The target is a DUF4160 domain-containing protein from Bacteriovoracaceae, possibly one domain of a longer chain. Its site is largely hydrophobic, spanning strands, loops and a helix.

Target sequence: MPKLYEYKGLVIFFYSNEHEPIHVHAQYGDTEGKIEIVLLMGQIVGLKYERVTGRKSLNRSKRLQFEKLVKVLADEIVQSWINYFVLHKKIITKKIDLKL

Starting antibody Fv: VH: EVQLQESGPSLVKPSQTLSLTCSVTGDSSSINYWSWIRKFPGNKLEYMGYISNSGKTNYHPSLKSRISITRDTSKNQHYLQLSSVTTEDTATYYCANLTTFYWGEGTLVTVSA VL: DIVLTQSPATLSVTPGDSVSLSCRASQSVSFQLHWYQQKSHESPRLLIKYIIFRDSGIPSRFSGSGSGTDFTLSINSVETEDFGMYFCQQMWSSPVTFGGGTKLEIK

Modelled complex:
Amino acid sequence: MPKLYEYKGLVIFFYSNEHEPIHVHAQYGDTEGKIEIVLLMGQIVGLKYERVTGRKSLNRSKRLQFEKLVKVLADEIVQSWINYFVLHKKIITKKIDLKL
Amino acid sequence: EVQLQESGPSLVKPSQTLSLTCSVTGDSSSINYWSWIRKFPGNKLEYMGYISNSGKTNYHPSLKSRISITRDTSKNQHYLQLSSVTTEDTATYYCANLTTFYWGEGTLVTVSA
Amino acid sequence: DIVLTQSPATLSVTPGDSVSLSCRASQSVSFQLHWYQQKSHESPRLLIKYIIFRDSGIPSRFSGSGSGTDFTLSINSVETEDFGMYFCQQMWSSPVTFGGGTKLEIK
């Protein structure tokens, strides 16, 4: 389970067995959510927050932090996805302490 | 589940405007960026352009001078107009969504005198 | 425009054979390379998205590989239902482009 970021108690990660590209997940305690990054012609054209079936949803504050983080870092997240799934490279976790 | 269906005339005369309708049914509320693609005789596929839910368009550069893609949100339809057609525009025309990979059934349009 | 060159143009095989179809791009398409199957008088059917991910309901005998400019669709043990046209598509650079196709036909 490659971990991308740690941010204000959120853990941002990919599932190694992900079947639907491109999704990134966030965990906060026993709560979880995911965002689909929608691409068209090399551009990110949408970010869709979704609940994870069988998991408690992120509270509103943590959902908003997750959505903002992904909006700011979407290009880097997509590059990490390519590196991990297509190029079979390891992910190095980054701790994010700055306000986004 | 989303379904796309093309409709319009199957025969168009040279120099006229080809006009097609794509009707979208099913739960499309979270889906954006609606495209037209055509397949020529000989199996060549060509992307033509898209329209977003906000009305933003993107057109293939080779068609930019004669293509128009529009939409009617109340009818959940989008439209292709291709002006000044020649026999080279004979093709099967598809509406599709390239972010979700939904395709219509396609409609053959023949351009002939 | 990014040109996608598919080879071979035609591939004649017996059911049970394993095959590889090539798609080569004139410049990098990064990871936005997709594969479709199209049978006569049907719409394109998505097989593989983003180089490696099978679409829902696609048999596991289909797989994709490659990166950058050089991509492969593999079919392990071809079945009679697999005959038809195969296209690659890139969505990395505007305009969206398709390969010229490979026809998979019975020997």

Numbering is sequential along each chain. The site centers on target V38–G42, with V45–K48, E18–I22 and helical W81–L87 around it. Nothing was tested in the lab: all structures and effects on binding are model predictions. Each design edits the baseline, the best sequence so far, and is compared with it.

## Design 1

Light-chain Q32->E and M91->S leave predicted affinity about level, and neither is kept. E32 trades packing on target L39 for hydrogen bonds to the backbone of M41 and G42. S91 keeps its backbone bond to M41 but loses the one to G42, and light-chain Y50 leaves target W81. Gains and losses may cancel.

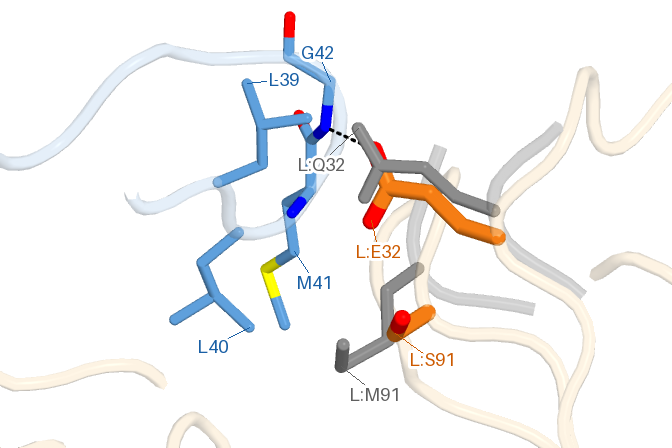
Light-chain Q32->E and M91->S near target L39–G42, with old side chains gray, new ones orange and target residues blue. These views use one predicted model apiece and draw its polar contacts as dashes; only those that persist from model to model count as bonds in the text.

## Design 2

With light-chain F31->L and Q32->V, predicted affinity falls sharply. In CDR-L1, F31 lay against target I22, L39, V78, W81 and I82, and Q32 against L39. The edited antibody cannot be placed reliably, so its contacts are unknown.

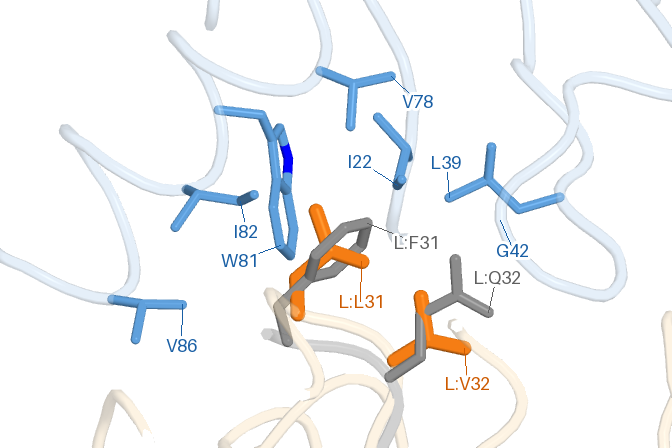
Light-chain F31->L and Q32->V near target I22, L39, W81 and I82.

## Design 3

Light-chain Y50->F and M91->R make little difference to the prediction and are dropped. F50 still meets target P21 and W81, suggesting the hydroxyl is dispensable. R91 keeps the bond to target M41, which uses only backbone atoms, but loses that to G42.

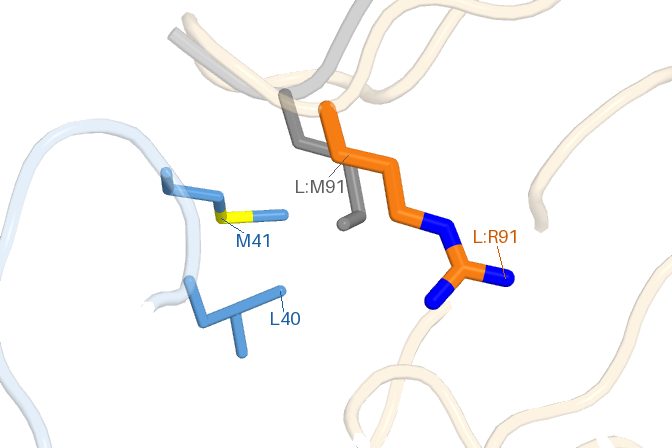
Light-chain M91->R beside target L40 and M41.

## Design 4

Light-chain F31->L with S94->E comes out far behind in the prediction, with no dependable binding geometry. S94 only grazed target M41. Both designs containing L31 lose their placement, which casts suspicion on leucine without isolating it.

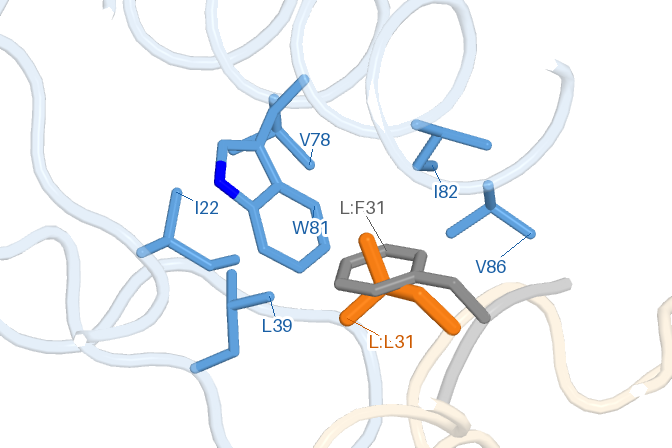
Light-chain F31->L near target I22, L39, W81 and I82.

## Design 5

Heavy-chain Y33->W and light-chain F53->Y are predicted to destabilize the complex severely, leaving its arrangement uncertain. Y33 covered target L40 and V45, while F53 sat among H19, P21, W81 and F85. A larger ring or an added hydroxyl might not fit these snug spots.

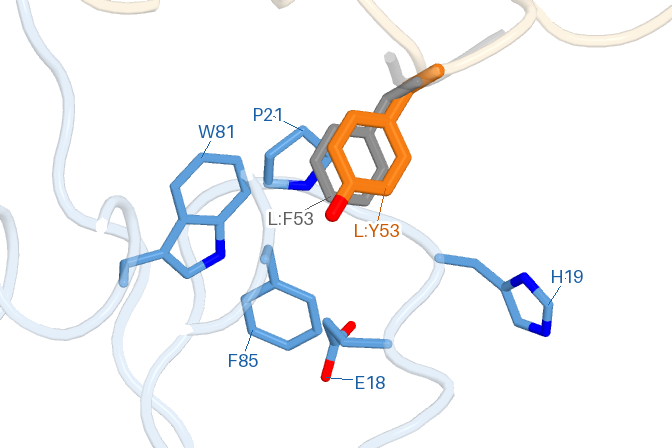
Light-chain F53->Y near target H19, P21, W81 and F85.

## Design 6

After heavy-chain L98->H and light-chain I52->L, predicted affinity falls steeply and no reliable placement emerges. L98 brushed target L40, and I52 rested on F85. Polar histidine may be a poor neighbor for L40.

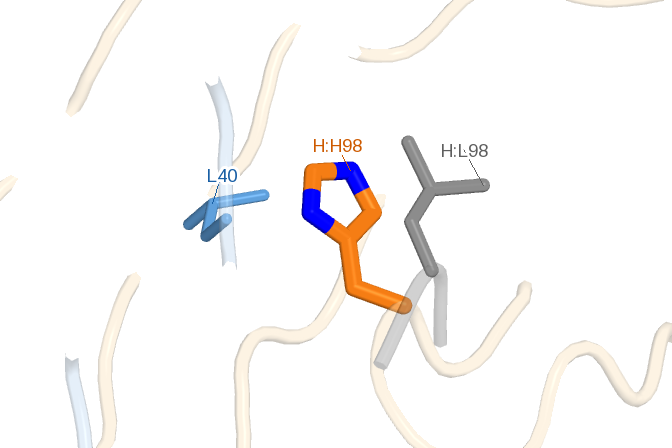
Heavy-chain L98->H beside target L40.

## Design 7

Heavy-chain S30->P with light-chain M91->S comes out behind in the prediction. P30 gives up serine's faint contact with target K48. As in design 1, S91 bonds only to target M41 and light-chain Y50 leaves W81, but here no new hydrogen bonds offset the losses.

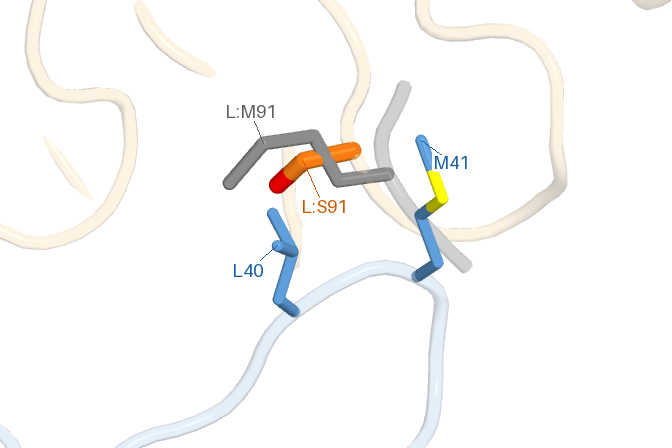
Light-chain M91->S beside target L40 and M41.

## Design 8

Light-chain F31->P and Q32->E are predicted to stabilize the complex and enter the baseline. P31 covers less than phenylalanine did, retaining target L39 and I82. E32 lies against L39 and L40 and hydrogen-bonds to the backbone of M41 and G42, whose amide groups suit a carboxylate. Light-chain Y50 gains target I22, and M91 gains L40. Proline may shape the loop to seat E32, though neither edit is tested alone.

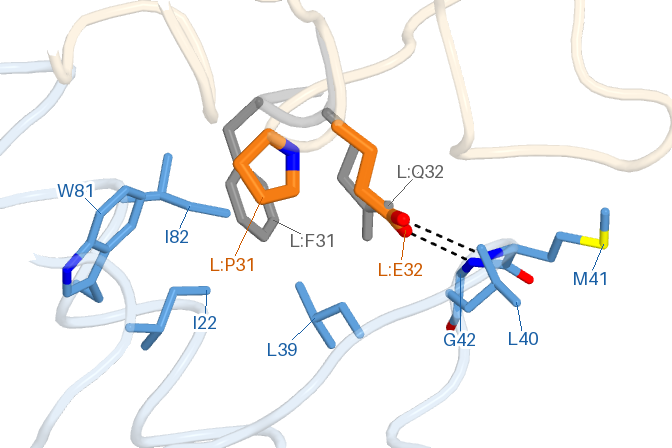
Light-chain F31->P and Q32->E against target L39–G42 and I82.

## Design 9

Predicted affinity after heavy-chain S29->R and light-chain S94->F falls sharply. F94 meets target M41, as serine now does in the baseline, and light-chain V96 joins it. However, R29 loses a marginal contact with target K48, and heavy-chain I31 lets go of V38, G46 and K48. Repulsion between arginine and lysine could contribute.

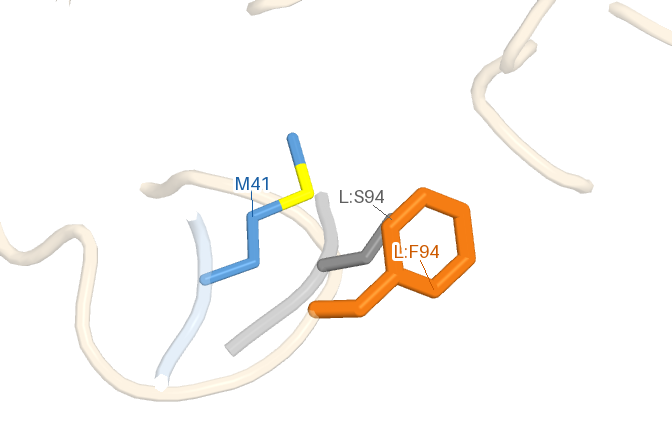
Light-chain S94->F beside target M41.

## Design 10

Heavy-chain Y33->F and light-chain E32->N come out far behind in the prediction. F33 keeps target L40 and V45, but the shorter, neutral N32 only skims L39–M41 and loses the backbone hydrogen bonds. The salt bridge from light-chain K49 to target E20 also disappears. The contacts point mainly to position 32.

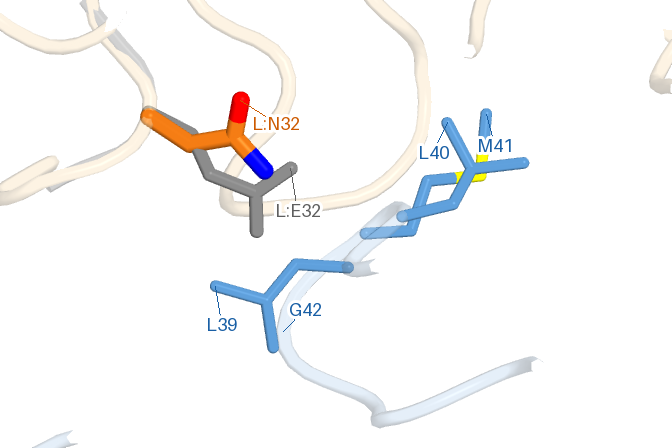
Light-chain E32->N near target L39–G42.

## Design 11

With light-chain S30->N and W92->F, predicted affinity rises, and both edits are carried forward. N30 lightly touches target I82, V86 and L87, where serine had no lasting contact. F92 preserves tryptophan's packing and backbone bond with G42, so a smaller ring seems sufficient. Light-chain K49 loses its salt bridge, and the contacts explain little of the gain.

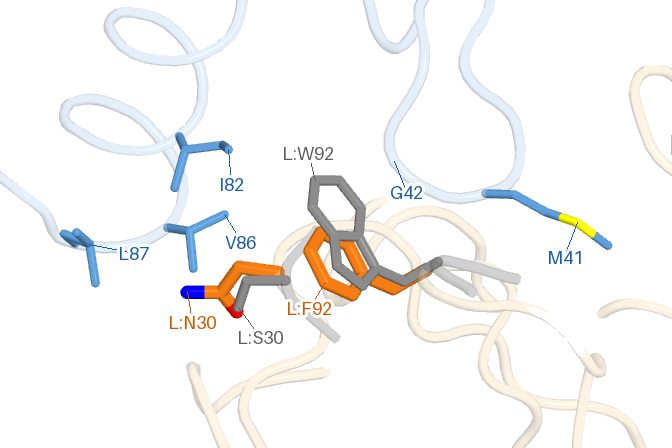
Light-chain W92->F and S30->N near target G42, I82, V86 and L87.

## Design 12

Light-chain N30->F and S94->F are predicted to destabilize the complex strongly. F30 presses on target I82, V86 and L87 where asparagine only grazed them, F94 stays on M41, and light-chain Y50 and V96 gain contacts. Yet heavy-chain Y47 loses target M41, and heavy-chain Y50 and L98 lose L40. As in design 9, F94 accompanies heavy-chain losses, hinting that its bulk displaces that chain.

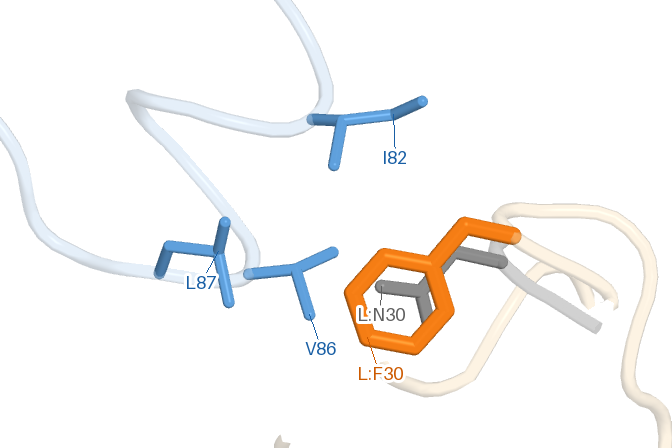
Light-chain N30->F against target I82, V86 and L87.

## Design 13

Heavy-chain L98->I with light-chain N30->S falls far behind in the prediction. I98 packs against target L40, as the baseline leucine does. S30 retains only a faint touch on I82, while light-chain Y50 regains W81. These small shifts do not explain so large a drop.

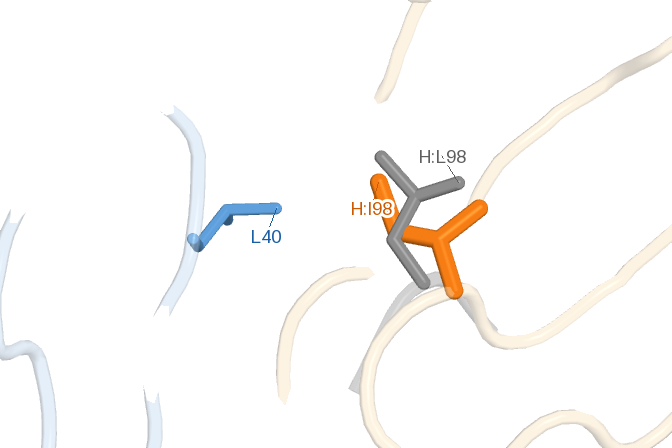
Heavy-chain L98->I beside target L40.

## Design 14

For light-chain E32->W and V96->L, predicted affinity falls steeply. W32 lies on target L39 and G42 but loses glutamate's backbone hydrogen bonds. Light-chain P31 also leaves L39, and F92 stops packing on G42. Closer contact between L96 and target M41 apparently cannot compensate.

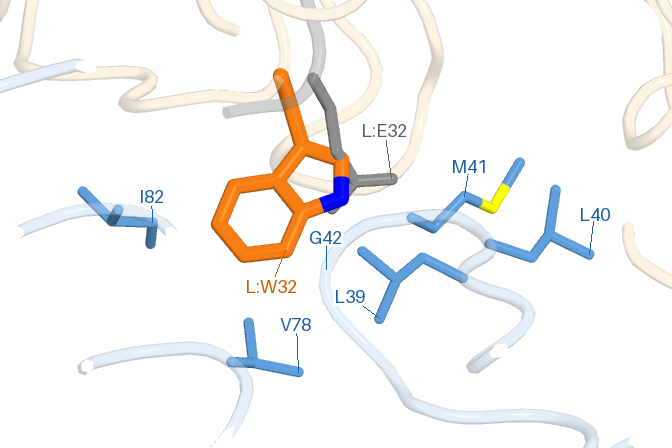
Light-chain E32->W near target L39–G42.

## Design 15

Heavy-chain N53->D and light-chain I52->L come out ahead in the prediction and join the baseline. Heavy-chain position 53 has no stable target contact before or after, and L52 only brushes target F85 and V86, where isoleucine rested on F85. The contacts leave the gain unexplained. Tolerance of L52 here makes H98 the likelier problem in design 6.

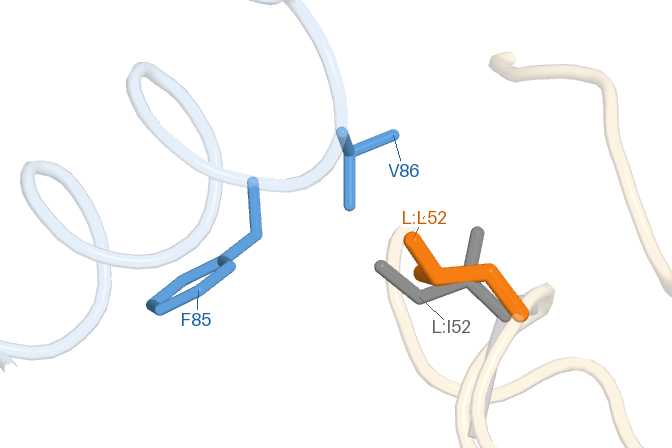
Light-chain I52->L near target F85 and V86.

## Design 16

Heavy-chain Y33->M and light-chain S93->L are predicted to destabilize the complex greatly. M33 keeps target L40 but loses V45, perhaps because a flexible chain covers less than a flat ring. L93 remains marginal at target M41, and light-chain F53 gains E20.

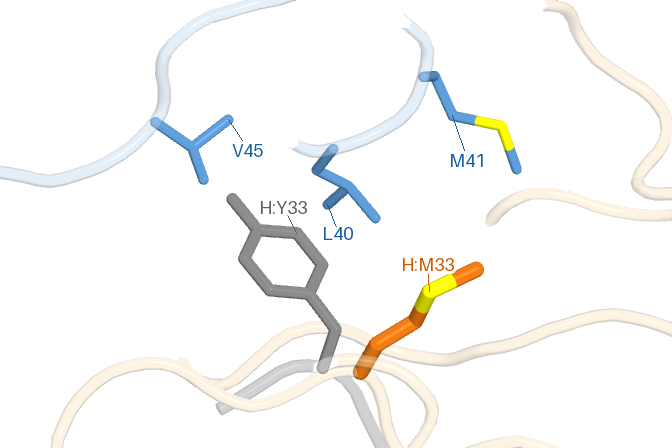
Heavy-chain Y33->M near target L40, M41 and V45.

## Design 17

With heavy-chain L98->F and light-chain S93->I, predicted affinity falls. F98 meets target L40 just as leucine did, while I93 loses serine's slight contact with M41. The extra hydrophobic bulk adds no partner, but the cause of the decline is unclear.

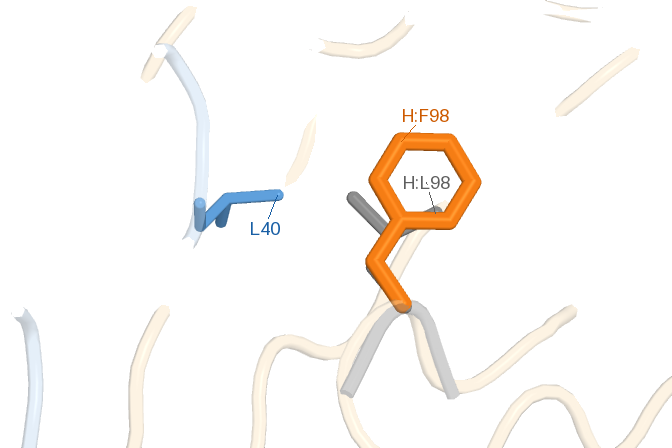
Heavy-chain L98->F beside target L40.

## What this target favors

Design 15 is the best overall, with a confidently modelled interface, and comes out far ahead of the start in the prediction. It carries heavy-chain N53->D and light-chain S30->N, F31->P, Q32->E, I52->L and W92->F.

Final sequences: VH: EVQLQESGPSLVKPSQTLSLTCSVTGDSSSINYWSWIRKFPGNKLEYMGYISDSGKTNYHPSLKSRISITRDTSKNQHYLQLSSVTTEDTATYYCANLTTFYWGEGTLVTVSA VL: DIVLTQSPATLSVTPGDSVSLSCRASQSVNPELHWYQQKSHESPRLLIKYILFRDSGIPSRFSGSGSGTDFTLSINSVETEDFGMYFCQQMFSSPVTFGGGTKLEIK

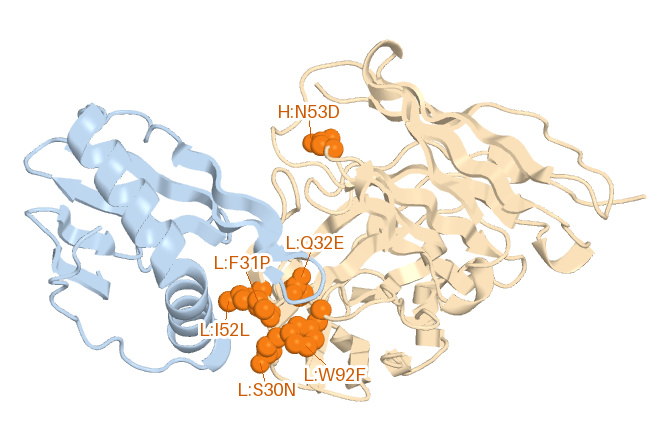
The final complex, with the target pale blue, the binder pale orange and side chains that differ from the start as orange spheres.

The predictions favor a binder that surrounds target L39–G42. Light-chain E32 supplies a carboxylate for the backbone, beside a compact P31, while light-chain M91 and F92 add backbone bonds and packing. Heavy-chain Y33, Y47, Y50 and L98 cover target L40 and M41 with aromatic and aliphatic surface. Heavy-chain I31 packs on target V38, G46 and K48, and a small, polar S29 hydrogen-bonds to K48. On the other flank, light-chain Y50 and F53 provide rings for the surface around target P21 and W81, and light-chain K49 pairs with E20 in the final model.

Since edits come in pairs, the cautions are tentative. The predictions argue against leucine at light-chain 31, losing glutamate at light-chain 32, phenylalanine at light-chain 94, and replacing heavy-chain Y33 or L98. Added bulk on this hydrophobic site is no help when it comes with lost backbone hydrogen bonds or heavy-chain packing.